# A nanobody against a cullin neddylation domain-containing protein

The site on this target, a cullin neddylation domain-containing protein from Digenea, mixes arginine and lysine with acidic residues and a little nonpolar surface. A binder had to accommodate both kinds of charge while paying the cost of stripping water from them. The structures and outcomes described here all came from model predictions, and none from experiment.

Target sequence, possibly a single domain of the protein: MPLTPENQVQSITVKESEPERQETRARADENRRYVIEATIVRVMKARKTLGHGQLVVEVIEQLKSRFVPTPVMIKQRIESLIEREFLARMEDDRRVYRYLA

Starting nanobody (VHH): QVQLVESGGGLVQAGGSLRLSCAASRSIFGADYMGWYRQAPGKQRELVADISDDGSPKYADSVKGRFTIARDNAKNTAYLQMNSLKPEDTAVYYCNAYFEDLAGLELWGQGTQVTVSS

Predicted complex (target, then binder):
Amino acid sequence: MPLTPENQVQSITVKESEPERQETRARADENRRYVIEATIVRVMKARKTLGHGQLVVEVIEQLKSRFVPTPVMIKQRIESLIEREFLARMEDDRRVYRYLA
Amino acid sequence: QVQLVESGGGLVQAGGSLRLSCAASRSIFGADYMGWYRQAPGKQRELVADISDDGSPKYADSVKGRFTIARDNAKNTAYLQMNSLKPEDTAVYYCNAYFEDLAGLELWGQGTQVTVSS
């Protein structure tokens, strides 16, 4: 009676190596960051000026059918765009962003 | 639940000083700005000063050079030193904390009265 589950269930499972799994996750994360940034730019290009809370709501609304970004992810992308001078915080209200050409 | 408790208000003569404190009941790490707004009778609430988590302050023009804001993250506390007070500084002063990581959530204190007599 061949009752060794090893022959049927424990057949060698081919798993991604740890480096391959990390590479796959890294590419997915990079794509999410790109999509969030593109969405932020699209919203800000249309609005010209927008408060932080409103921007987060609009980004989530535009992306929710694909994935739901967290407010922290959105803030990190906003800060990256500020560093790269696509956006600036307004002088008279740091809670409001302005689109820079 | 985080609550903000203000203290340090009161009655002072023009030219005097007061120091306001705002303490959070729990850690406020992650608050991007802490600060004060004020509201005089019949007027809208206005920003007085706020300070970012990296220590960068911003002041309303009407208080620059007279007021100093600071925060102590270890104590979950912000301070507003108010010098050279004028009768037009009379208002209720409200502490505010703002959290960008929470989609722009704001917390408000209950307010403390500052009255500057001429």

Numbering runs sequentially along each chain, without an antibody scheme. Target residues are marked as such, and all others are the binder's. A script chose the substitutions, and each trial was built on and compared with the best design so far.

## CDR3 and the target's helices

Trial 1 made E100M and G104S in CDR3. E100 had formed salt bridges with target K75 and R89 and a backbone hydrogen bond to target H52, lying against H52 and K75 and near target E79. G104 had grazed target H52. Predicted affinity fell sharply, and no reliable binding pose emerged. Methionine cannot form salt bridges, a plausible cause, though serine may have contributed.

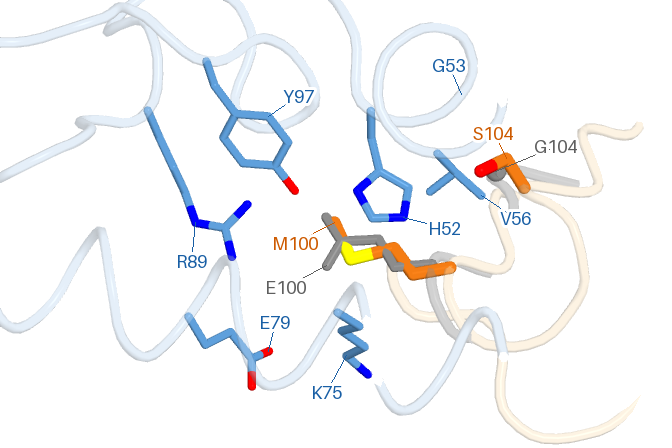
E100M and G104S near target H52, K75, E79 and R89, with old side chains in gray, new ones in orange and target residues in blue. Only one of the repeated predictions is pictured each time, with dashes for its possible hydrogen bonds; the description keeps to bonds found in a majority of the models.

Trial 2 combined I51V in CDR2 with G104Y. I51 had only brushed target R94, and G104 target H52. The pair was predicted to be very harmful, leaving the binder's placement uncertain. Such faint contacts explained little, but tyrosine may have been too large for a place held by glycine.

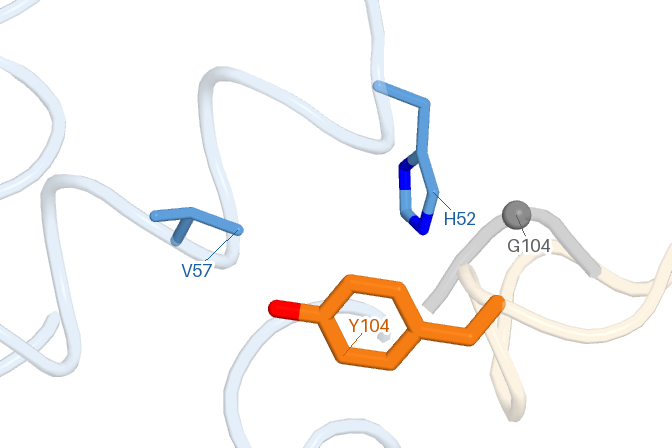
G104Y laid onto the earlier design's pose, near target H52 and V57.

In trial 3, Y98A and D101S altered CDR3. Y98 had rested against target R95, while D101 had touched target V72 and formed a salt bridge with target K75. Predicted affinity decreased greatly, with no dependable model of the complex. A ring and a charge had gone together, so either could have been responsible.

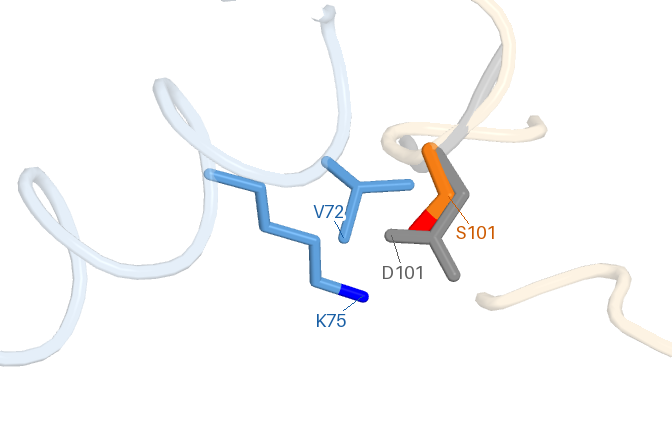
D101S with target V72 and K75.

## CDR1 and CDR2 around target R94

Trial 4 introduced Y33F in CDR1 and K58L in CDR2. Y33 had lain against target R94, and K58 had hydrogen-bonded to the backbone of target E91. Predicted affinity rose, and both substitutions were carried forward. F33 contacted target R94 and R95, L58 settled against R94, and S56 added a hydrogen bond to that arginine. Arginine has a hydrocarbon stem and a flat tip that suit nonpolar neighbors. Better packing there, or removing a nearby positive charge, may have helped.

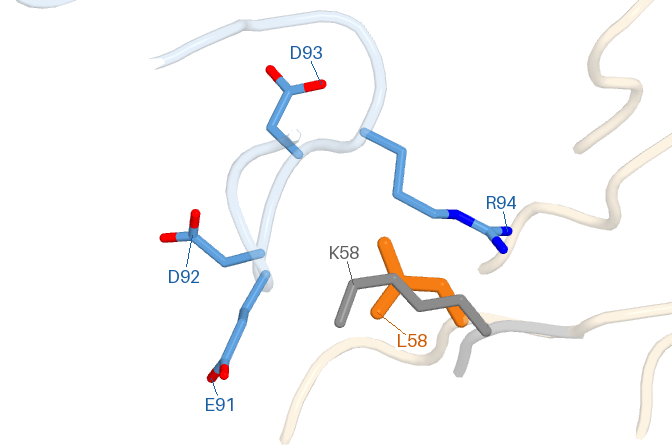
K58L beside target E91, D92, D93 and R94.

Trial 5 tested F33E and L58E, replacing the ring against target R94 and R95 and the leucine against R94. This was predicted to be very harmful, and the complex could not be modelled with confidence. Although glutamate complements arginine in charge, these positions probably needed nonpolar surface, and target E91, D92 and D93 may have repelled the added acids.

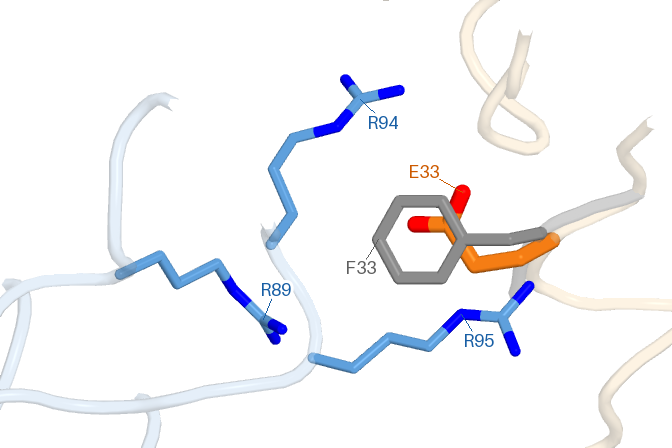
F33E laid onto the earlier design's pose, with target R89, R94 and R95.

Trial 6 paired F33I with S56N in CDR2. F33 had contacted target R94 and R95, and S56 had hydrogen-bonded to R94 through its backbone and side chain. Predicted affinity decreased. I33 reached only target R94, N56 kept only the backbone bond, and L58 lost contact with R94, although E100 gained a salt bridge with target K75. Looser enclosure of R94 was a likely cost.

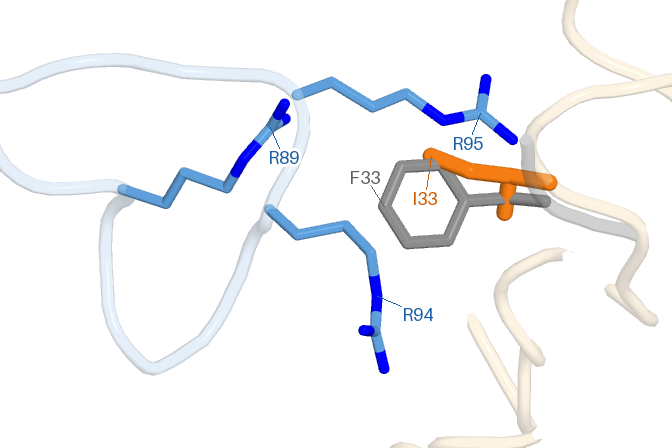
F33I with target R89, R94 and R95.

## CDR3 and target R95

Trial 7 made G104A and E106N in CDR3, where G104 had grazed target H52 and E106 had formed a salt bridge with target R95. The pair was predicted to be harmless but brought no gain, so it was not kept. A104 brushed target H52 and G53, and N106 hydrogen-bonded to target R95. Hydrogen bonds from framework Y37 to target R95 and from E100 to target H52 disappeared. A neutral polar partner for R95 apparently sufficed at position 106.

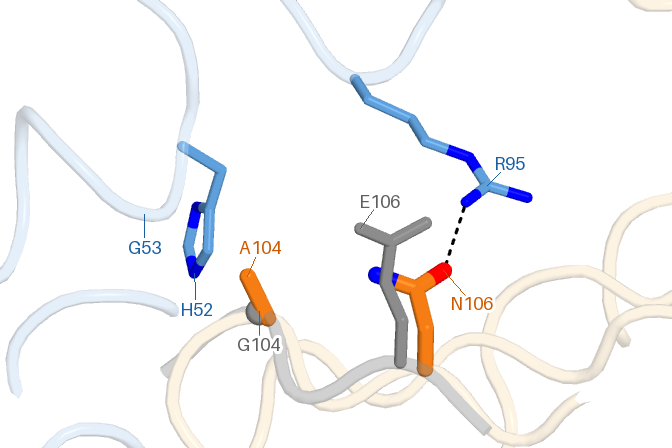
E106N and G104A with target H52, G53 and R95.

In trial 8, the CDR3 substitutions were N96D and A103L. N96 had hydrogen-bonded to target R95, and A103 had sat against target P71. Predicted affinity fell steeply. Yet D96 formed a salt bridge with target R95, L103 contacted target V56 and P71, F33 reached target R89, and E100 paired with target K75. Meanwhile Y37 lost its bond to target R95, and D101 left target V72. The contacts did not readily explain so large a fall, though leucine may have displaced the loop or aspartate been costly to bury.

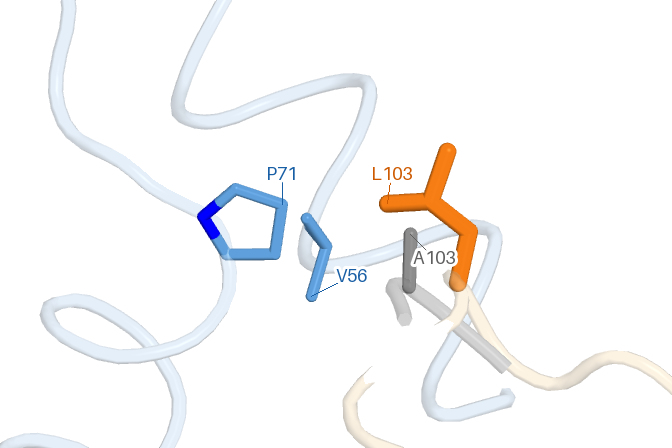
A103L with target V56 and P71.

Trial 9 combined S52V in CDR2 with Y98I. S52 had made marginal contact with target R94, and Y98 had rested against target R95. The substitutions were predicted to be very harmful, and no trustworthy pose was found. Branched isoleucine may have been a poor replacement for a flat ring beside arginine, but valine's effect could not be separated.

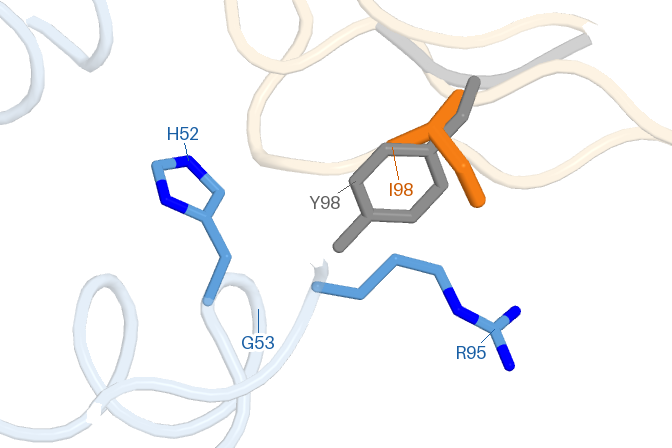
Y98I with target H52, G53 and R95.

Trial 10 brought together Y98G and E100M. Y98 had covered part of target R95. E100 had lain against target H52 and K75, near E79, with a backbone bond to H52 and a salt bridge to target R89. Predicted affinity decreased drastically, and the binding geometry became uncertain. Losing both the ring and the acid probably left CDR3 with too little hold.

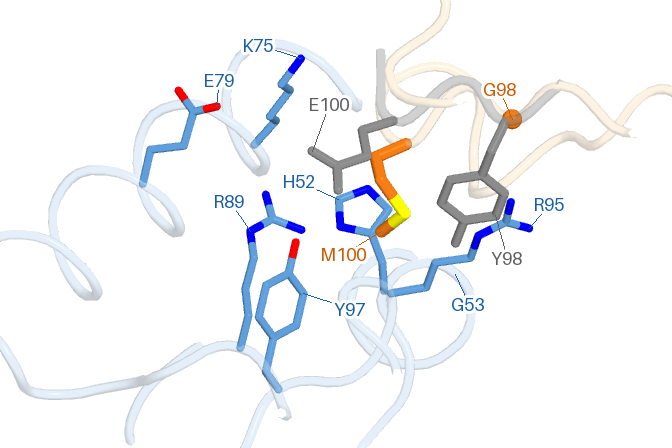
E100M and Y98G laid onto the earlier design's pose, with target H52, K75, R89 and R95.

## CDR2 and the CDR3 tip

Trial 11 tested S56G and G104L. S56 had hydrogen-bonded to target R94 through its backbone and side chain, while G104 had skimmed target H52. A large fall in predicted affinity followed. G56 retained only the backbone bond, L104 found no stable contact, and A103 came away from target P71. As with tyrosine, bulk at position 104 may have disturbed the loop, compounding the loss of the serine hydroxyl.

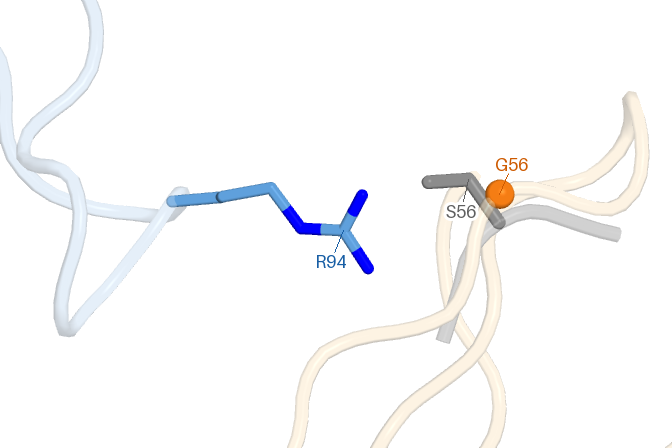
S56G beside target R94.

Trial 12 made Y98H and A103G, changing the residues that lay against target R95 and P71, respectively. Predicted affinity increased, and this became the best design so far. H98 remained against target R95, while G103 lightly touched target H52, G53, V56 and P71. F33 gained contact with target R89, and E100 lost its backbone bond to target H52. Unlike alanine, isoleucine and glycine, histidine preserved a flat ring at position 98, and G103 may have let the loop settle more comfortably.

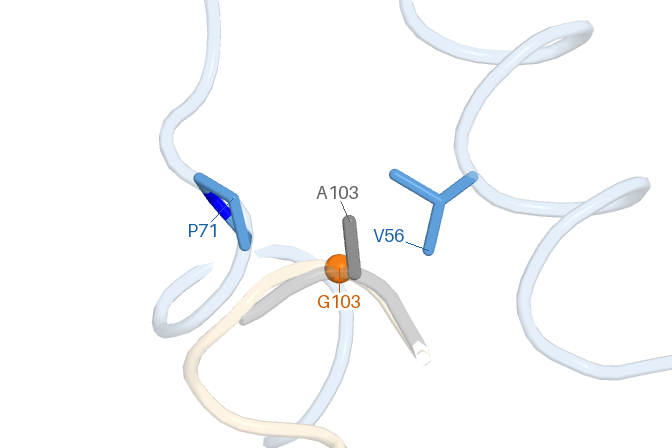
A103G with target V56 and P71.

## Positions bordering the target's E91–R95 loop

In trial 13, F33L accompanied P57M in CDR2. F33 had contacted target R89 and R94, and P57 had just reached R94. The pair was predicted to be harmful. L33 kept only the contact with target R94, M57 remained peripheral, and H98 gained contact with target H52. Leucine, like isoleucine, seemed unable to span neighboring arginines as the ring had, though losing proline's rigidity may also have mattered.

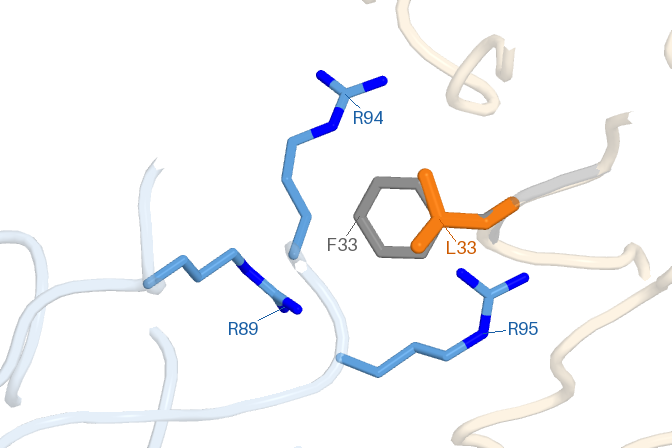
F33L with target R89, R94 and R95.

Trial 14 introduced P57T and L58K. P57 had brushed target R94, and L58 had lain against target D92 and R94. Predicted affinity fell. T57 stayed peripheral, while K58 touched target R94 and formed a salt bridge with target E91. H98 reached target H52, and D32 no longer sat near target E79, but N96 lost its bond to target R95. The new salt bridge may not have repaid placing a positive charge beside R94.

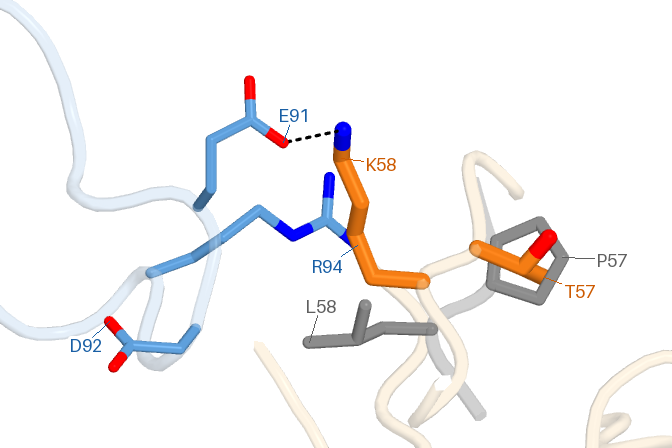
L58K and P57T with target E91, D92 and R94.

Trial 15 made S56D and E106D. S56 had hydrogen-bonded to target R94, and E106 had formed a salt bridge with target R95. These substitutions were predicted to be helpful, and both were carried forward. D56 kept the backbone bond and added a salt bridge to target R94, while D106 lay against target R95 and preserved that charge pairing. In the framework, Y37 bonded to target D93, L47 met target D92 and W108 met target R95, although N96 lost its bond to R95. Short acids may have drawn the target loop closer.

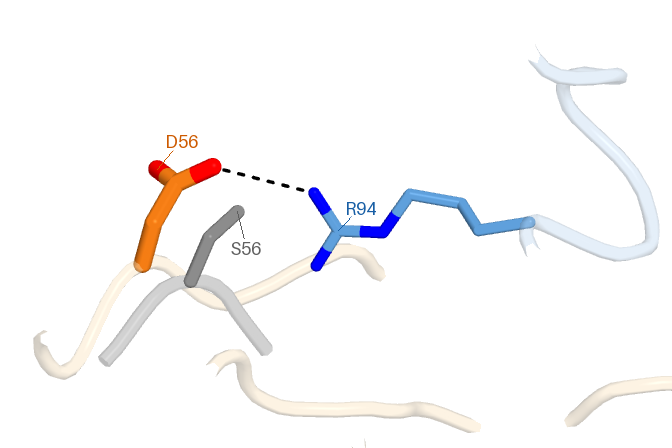
S56D beside target R94.

Trial 16 paired F29A in CDR1 with L58K. F29 had made no lasting target contact, whereas L58 had rested against target R94. Predicted affinity decreased markedly. A29 also stayed clear of the target, and K58 contacted target E91 and R94, again forming a salt bridge with E91. The contacts did not account for the size of the loss. Lysine may again have been unfavorable, and F29 may have supported CDR1 from within.

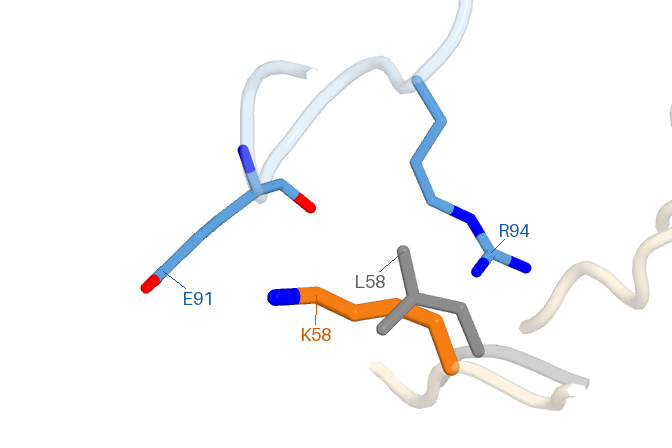
L58K with target E91 and R94.

## Contacts with target K75 and the arginines

Trial 17 combined P57T with D101A. P57 had grazed target R94, while D101 had touched target V72 and formed a salt bridge with target K75. Predicted affinity was essentially unchanged, and the pair was not adopted. T57 still brushed target R94, against which D50 now also rested, and A101 only skimmed target P71, V72 and K75. The D101 salt bridge appeared dispensable here, perhaps because D32 also paired with target K75. This pointed suspicion toward Y98A in trial 3 and L58K in trial 14, although those backgrounds differed.

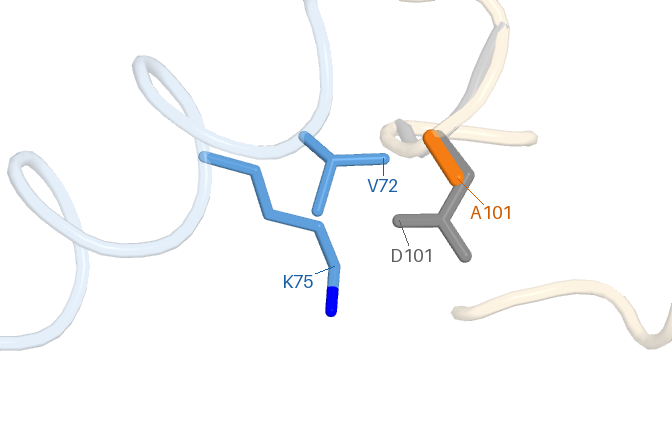
D101A with target V72 and K75.

Trial 18 tested F33V and D106Y. F33 had contacted target R89 and R94, and D106 had lain against target R95 in a salt bridge. The pair was predicted to be very harmful, with no credible bound arrangement. Valine probably covered too little of the arginines, and tyrosine may have crowded a position that had accepted smaller polar residues.

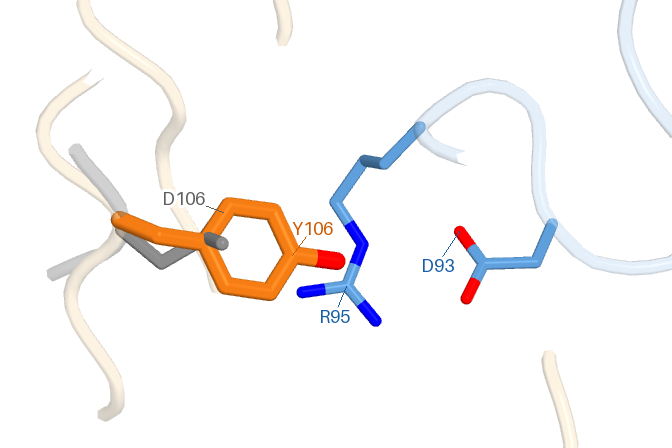
D106Y laid onto the earlier design's pose, with target D93 and R95.

## The resulting interface

The best design overall came from trial 15 and carried Y33F, S56D, K58L, Y98H, A103G and E106D. Its predicted affinity was far higher than the starting design's, and its interface was modelled with confidence.

Final sequence: QVQLVESGGGLVQAGGSLRLSCAASRSIFGADFMGWYRQAPGKQRELVADISDDGDPLYADSVKGRFTIARDNAKNTAYLQMNSLKPEDTAVYYCNAHFEDLGGLDLWGQGTQVTVSS

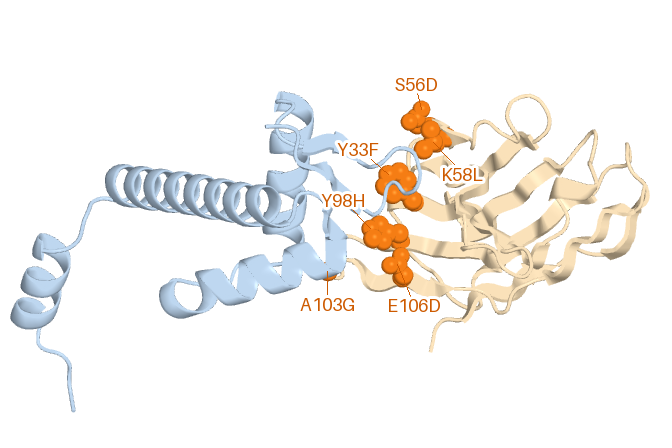
The whole final complex, with the target in pale blue, the binder in pale orange and side chains that differ from the start as orange spheres.

## What the target wants

Because substitutions came in pairs, individual preferences remained inferences. The predictions favored surrounding the target's arginines with both packing surfaces and acids. Target R94 was held by F33 and L58 alongside D50 and D56. Target R95 was held by a ring at 98, a modest-sized acid or amide at 106, and framework Y37 and W108. E100 paired with target R89 and hydrogen-bonded to target Y97, while D32 and the more replaceable D101 paired with target K75. Glycine or alanine suited positions 103 and 104.

The predictions disfavored designs that lost the ring at 33 or 98, replaced the acid at 100 with methionine, put lysine or glutamate at 58, or added bulk at 103, 104 or 106. An extra salt bridge did not guarantee higher predicted affinity, and acids appeared to serve best where they left the packing around the arginines intact.